# Nanobody mutations against a NUDIX domain-containing protein

The target is a NUDIX domain-containing protein from the Terrabacteria group. The site consists mainly of strand residues, with neighboring helix and loop positions, and mixes charged and nonpolar side chains.

Target sequence: MEVRFYDSVPDEKLRFAVVIARHAGRWVFCRHRARDTWEAPGGHREPGEAVETTARRELHEETGAEEYALRPVCAYSVTGMDGAGEESFGMLYAAEIERFGALPPLEIERILLAYEPPGPWTYPEVHPKLMAKAAELFP

Starting nanobody (VHH), 113 residues: DVQLQASGGGSVQAGGSLRLSCVASQNVKDFGLLGWYRQVPGSQRERVALINGDDITYAGSVEGRFTISRDNAKNSIYLQMNNLKPEDSAVYYCRAFSFGDYWGQGTQVTVSS

Predicted complex (target, then binder):
Amino acid sequence: MEVRFYDSVPDEKLRFAVVIARHAGRWVFCRHRARDTWEAPGGHREPGEAVETTARRELHEETGAEEYALRPVCAYSVTGMDGAGEESFGMLYAAEIERFGALPPLEIERILLAYEPPGPWTYPEVHPKLMAKAAELFP
Amino acid sequence: DVQLQASGGGSVQAGGSLRLSCVASQNVKDFGLLGWYRQVPGSQRERVALINGDDITYAGSVEGRFTISRDNAKNSIYLQMNNLKPEDSAVYYCRAFSFGDYWGQGTQVTVSS
């Protein structure tokens, strides 16, 4: 897999959003009920949805975040994510979470707050690069 | 660094009104969380009103009496306080939160019975 960053990408190409989130100096990760791996909050854009709305919806659904600041970092692409070599585009966001509510009872089993990235990652060739890029926005 | 300057506090009789203002040194539209908090001596600051993206929330004790707003052109946040009660007496602080946590210096509100 290869990750590339862009200043801008036409909106119609953006298929998903990923949110690199932090709370009280700790990074926020989520674990899907069907997996033994960790990932950043995020997901696919729904039809007719603005990509920022995707980021806010997925952040809430996957972490329970209720009060937070959200800021776009940049667009990015991943090549080879589905094994076909096709390039897919998403929008990378950073979030500073002030307060969590209850974790919605959806796909995510639980969240982790950690000073260092946990292992194993669902996408070990992608998530570390996204974290490094977004980390530039955090103090 | 972002600087916030709060003003508009003062003394008023119960049932009266005040409008607090907070002027930011940078665009308030760039902050994801904007709000007003208050504090009485010896207590923690409590949230009064919050703008979180497009959502506005109020503490239950002020709902229906207080209105938070912002004016992006003036880089300002406001708190309209109506039907004031003695228990509303406190130092009021504006806050901007976005990859940094910024607080105004506070403005005293005193409500006499």

Numbering runs sequentially along each chain rather than following an antibody scheme. All structures and binding effects are model predictions, and experiments might show otherwise. Each step introduces mutations into the template, the best design up to that point.

## 1. F97R

The F97R variant is predicted to bind the target worse than the starting template. Binder F97, in CDR3, rests against target E96 and E98. Arginine could in principle pair with these glutamates, but the variant has no reliable pose, suggesting that complementary charge cannot replace the ring's packing.

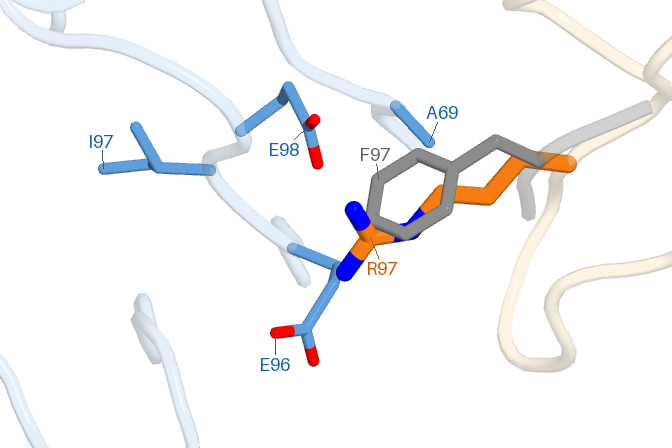
F97R overlaid on the template pose near target E96 and E98, with the old side chain gray, the new one orange and target residues blue. These views use one predicted model apiece and draw its polar contacts as dashes; some don't hold up in repeat predictions, and the text doesn't count them.

## 2. F99E

The F99E variant shows poorer predicted binding. Binder F99, also in CDR3, lies against target R71, A94, A95, E96 and F138. With glutamate, the binder cannot be placed with confidence. A carboxylate is probably ill suited to this partly nonpolar patch, despite the nearby arginine.

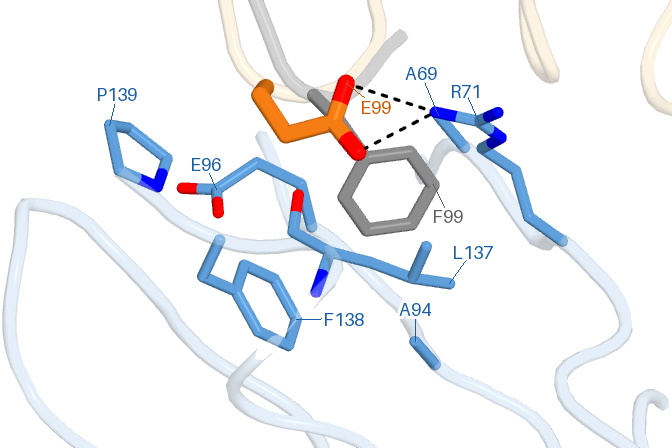
F99E with target R71, A94, E96 and F138.

## 3. N52H+F97W

With N52H+F97W, the binder is expected to underperform the template. Binder N52, in CDR2, hydrogen-bonds to the backbone of target E66, while binder F97 contacts target E96 and E98. Both replacements are bulkier and may fit poorly, but the pose is uncertain and their effects cannot be separated.

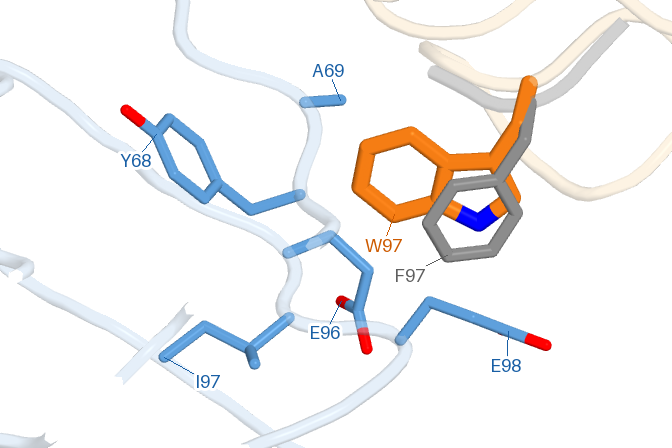
F97W overlaid on the template pose near target E96, I97 and E98.

## 4. G32L+F97G

Against the target, G32L+F97G makes for a worse binder in the prediction. Binder G32, in CDR1, only grazes target Y68 and A69. Leucine adds bulk there, while glycine at binder position 97 removes the ring that meets target E96 and E98. No dependable pose emerges, and either mutation could be responsible.

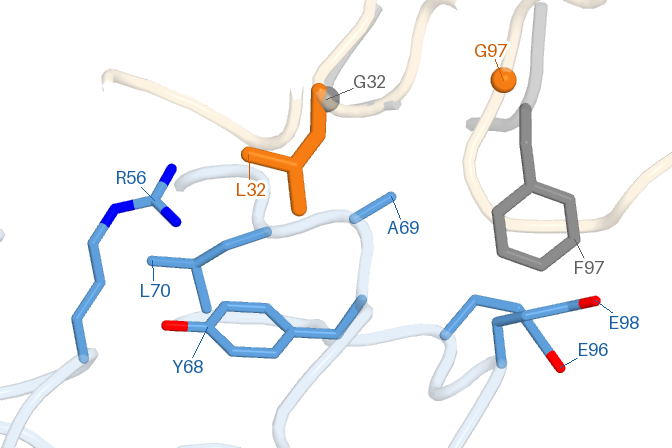
G32L+F97G overlaid on the template pose near target Y68, A69, E96 and E98.

## 5. L33W

In this model, L33W appears to leave the binder worse at binding the target. Binder L33, in CDR1, sits against target E67 and Y68. The variant's placement is uncertain, possibly because the rigid indole needs more room than leucine.

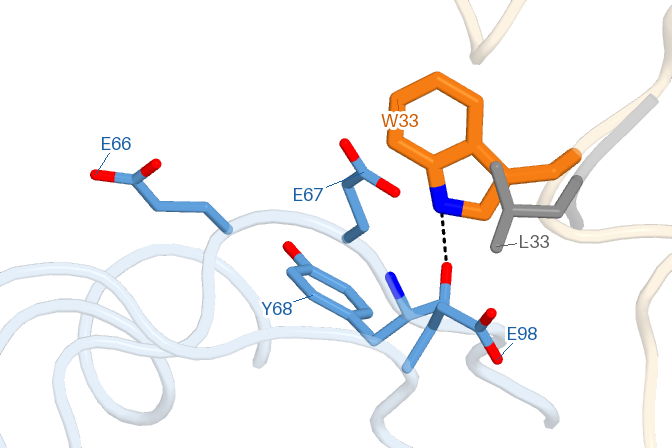
L33W with target E66, E67, Y68 and E98.

## 6. F99Y

The F99Y variant is predicted to bind worse. Tyrosine retains the ring that meets target R71, A94 and F138, adding only a hydroxyl, yet no reliable pose results. The patch may lack space or a hydrogen-bond partner for that group.

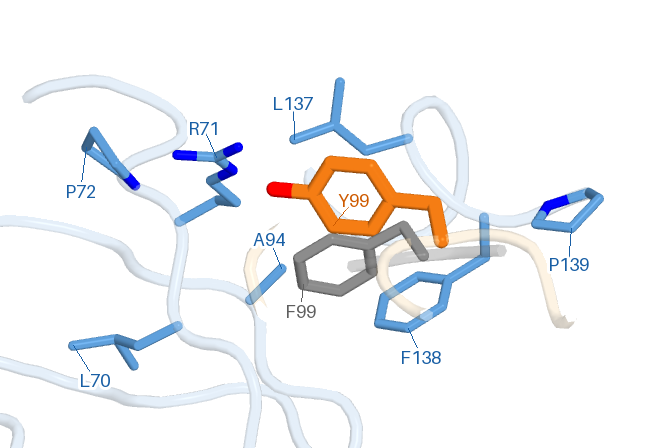
F99Y with target R71, A94, L137 and F138.

## 7. F97L

The F97L variant shows poorer computed binding, with no well-defined pose. Leucine is hydrophobic but lacks the flat face that phenylalanine presents to target E96 and E98. Together with F97R, this suggests that ring shape matters at this position.

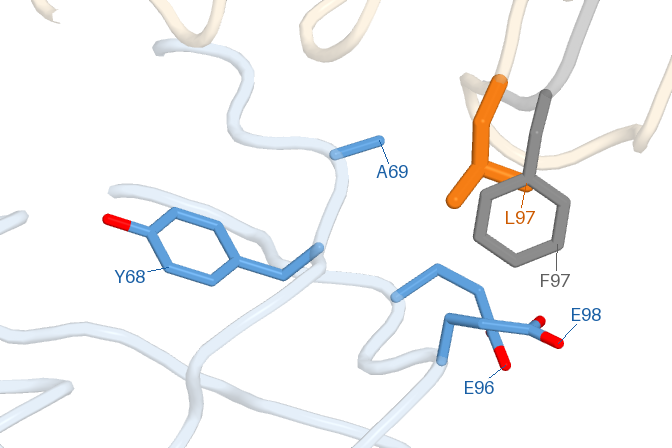
F97L with target A69, E96 and E98.

## 8. L33R

With L33R, the modelled binder underperforms the template. Arginine replaces the leucine that contacts target E67 and Y68, and the binding mode becomes uncertain despite the acidic surroundings. As with L33W, a compact nonpolar side chain seems to fit better.

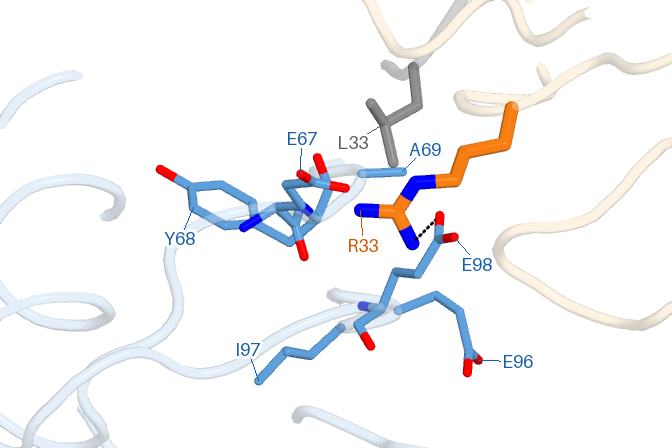
L33R with target E67, Y68 and E98.

## 9. F99N

F99N makes for a worse predicted binder, again without a dependable pose. Asparagine is small and polar, and probably cannot cover the surface from target R71 to F138 as phenylalanine does. All three replacements of binder F99 add polarity, which this patch appears to disfavor.

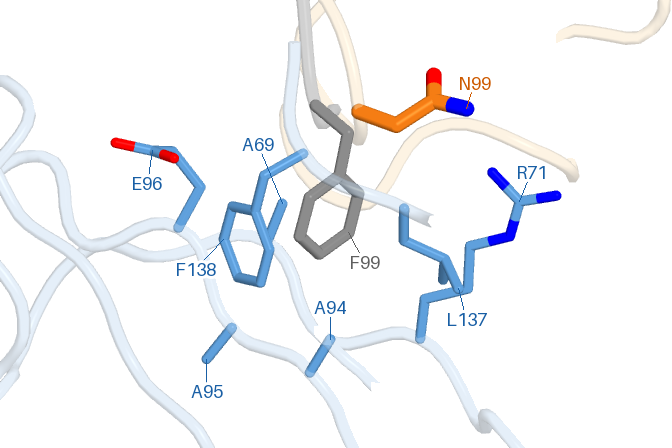
F99N overlaid on the template pose near target R71, A94 and F138.

## 10. G53K

In this model, G53K appears to leave the binder better at binding the target. Binder G53, in CDR2, has no persistent target contact, whereas lysine reaches target E52 and forms a salt bridge. That attraction presumably outweighs the nearby positive charge of target R56. The G53K variant becomes the template.

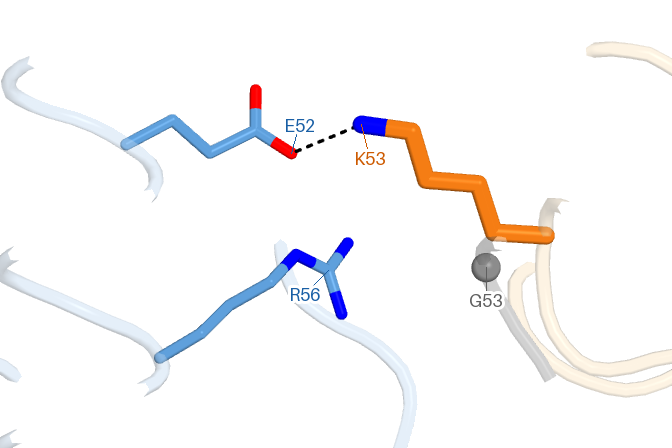
G53K with target E52 and R56.

## 11. N52Q

The N52Q variant is predicted to bind the target far better. In the G53K template, binder N52 only brushes target E66, E67 and Y68. Glutamine hydrogen-bonds to the backbone of both target E66 and Y68, probably because its extra methylene brings the amide within reach. Binder K53 also gains packing against target R56. The template now carries N52Q+G53K.

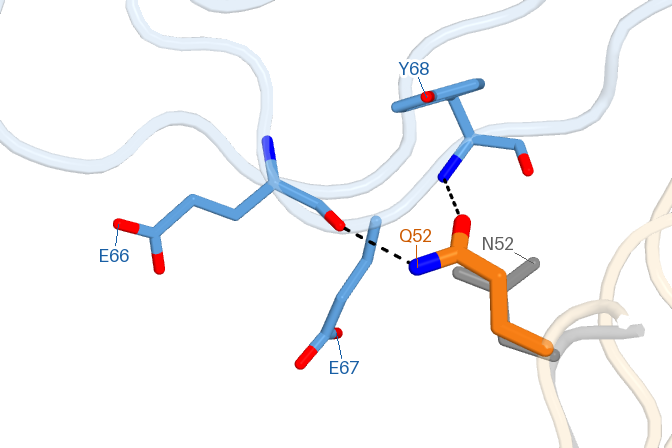
N52Q with target E66, E67 and Y68.

## 12. Q52V

The Q52V variant shows far poorer predicted binding. Valine cannot make the side-chain hydrogen bonds to the target E66 and Y68 backbone, and only skims the surface. Binder L33 also loses contact with target Y68 and E98, suggesting that glutamine helps seat the neighboring loop. Binder Q52 is retained.

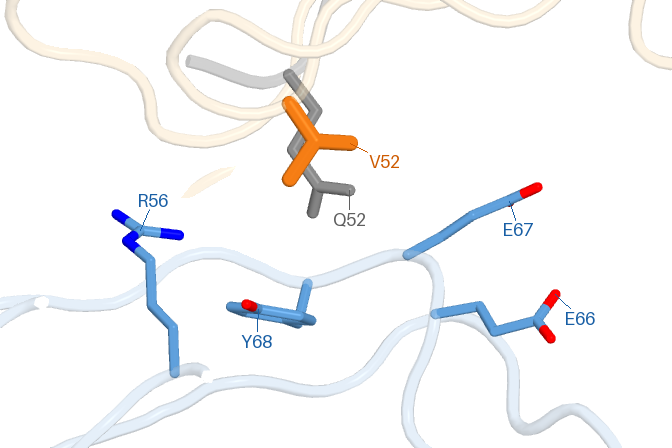
Q52V with target R56, E66, E67 and Y68.

## 13. D30N+S98Y

With D30N+S98Y, the binder is expected to outperform the template. In CDR3, binder S98 makes only marginal contact with target A69, R71 and E96, while tyrosine lies against target R71, a pairing that suits an aromatic ring. In CDR1, binder D30 has a backbone hydrogen bond to target R71, whereas N30 merely grazes target R56.

Binder F31 gains a backbone-to-backbone hydrogen bond with target L70 and packs against target R71 and P72. Two like-charge approaches also disappear: binder R47 with target R99, and binder K53 with target R56. These changes suggest a repositioned CDR1, although neither mutation can be credited alone. Both enter the template.

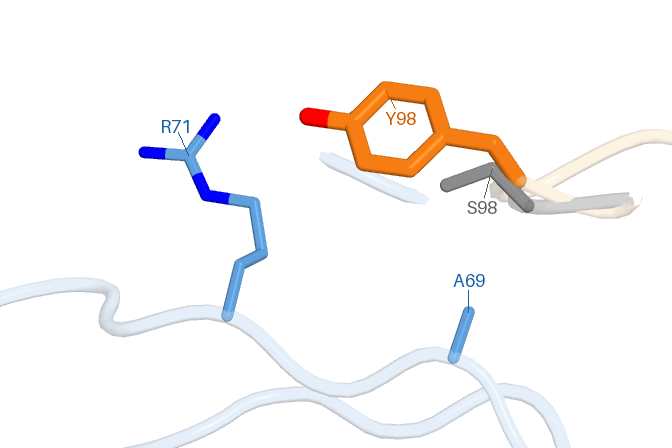
S98Y with target A69 and R71.

## 14. G32D+Y98S

G32D+Y98S makes for a worse binder in the prediction. Binder G32 scarcely meets target A69, whereas aspartate packs against it, hydrogen-bonds to the target L70 backbone and forms a salt bridge with target R71. However, serine gives up the tyrosine's packing on target R71, binder F31 loses its contacts with target L70, R71 and P72, and both like-charge approaches return. The new polar contacts apparently do not offset these losses, and the template stands.

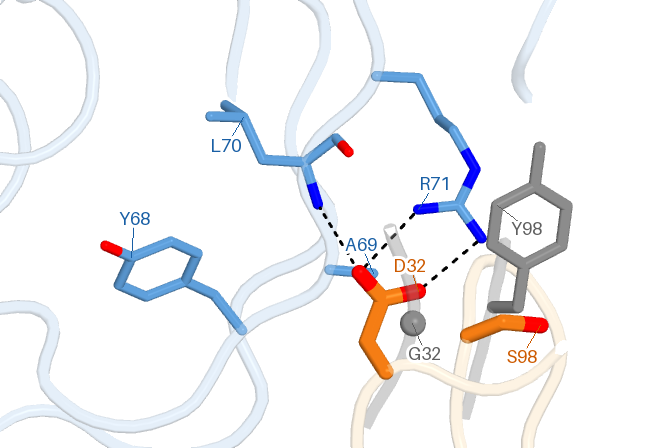
G32D+Y98S with target A69, L70 and R71.

## 15. K29S+Y98S

In this model, K29S+Y98S appears to leave the binder far worse at binding the target. Neither lysine nor serine at binder position 29, in CDR1, contacts the target consistently. Binder S98 hydrogen-bonds to target R71 in place of the tyrosine's packing, and the binder F31 contacts are lost again. Their loss in both Y98S variants suggests that tyrosine supports the CDR1 arrangement, though neither variant isolates it. The contacts do not clearly explain the size of this decline.

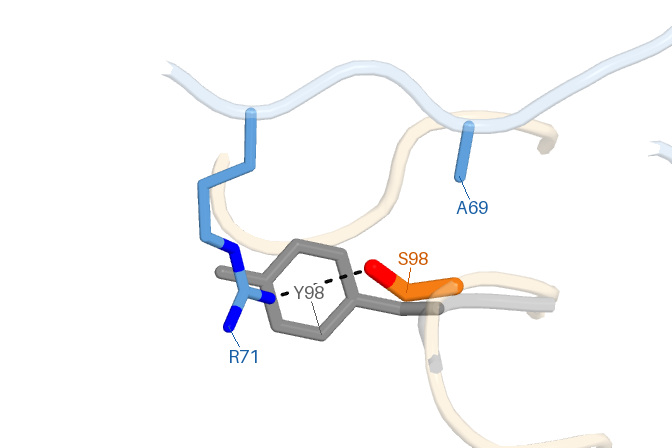
Y98S with target A69 and R71.

## Final design and interface preferences

The best design is the template from step 13, carrying D30N+N52Q+G53K+S98Y. It is predicted to bind far better than the starting nanobody, and its interface is modelled with confidence.

Final sequence: DVQLQASGGGSVQAGGSLRLSCVASQNVKNFGLLGWYRQVPGSQRERVALIQKDDITYAGSVEGRFTISRDNAKNSIYLQMNNLKPEDSAVYYCRAFYFGDYWGQGTQVTVSS

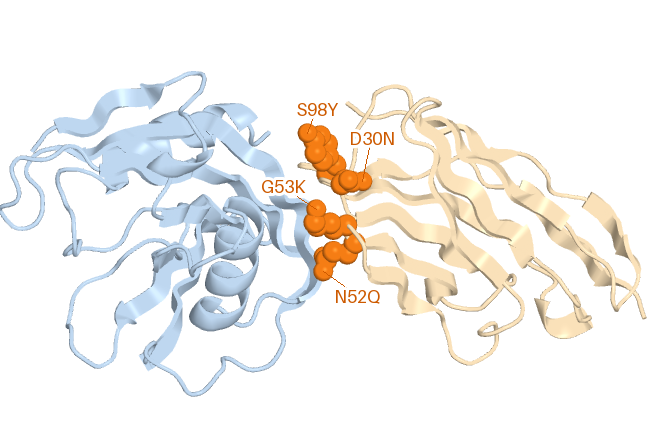
The final complex, with the target pale blue, the binder pale orange and side chains that differ from the start as orange spheres.

The predictions favor keeping three nonpolar binder residues: L33 against target E67 and Y68, F97 across target E96 to E98, and F99 in the patch bounded by target R71, A94 and F138. Larger or charged replacements at binder position 33, nonaromatic ones at 97 and more polar ones at 99, even tyrosine, are best avoided.

In CDR2, the predictions favor a long amide at binder position 52 to reach the target E66 and Y68 backbone, rather than a short side chain, and lysine at 53 to pair with target E52. Binder Y98, in combination with N30, covers target R71 and accompanies the seating of binder F31 along target L70 to P72.

Salt bridges from binder R47 to target E67 and binder R95 to target E98, along with binder L50 against target E67, persist in the final design but are not tested by mutation. Overall, the predictions favor adding polar contacts where they leave the existing packing intact, and disfavor trading that packing for charge.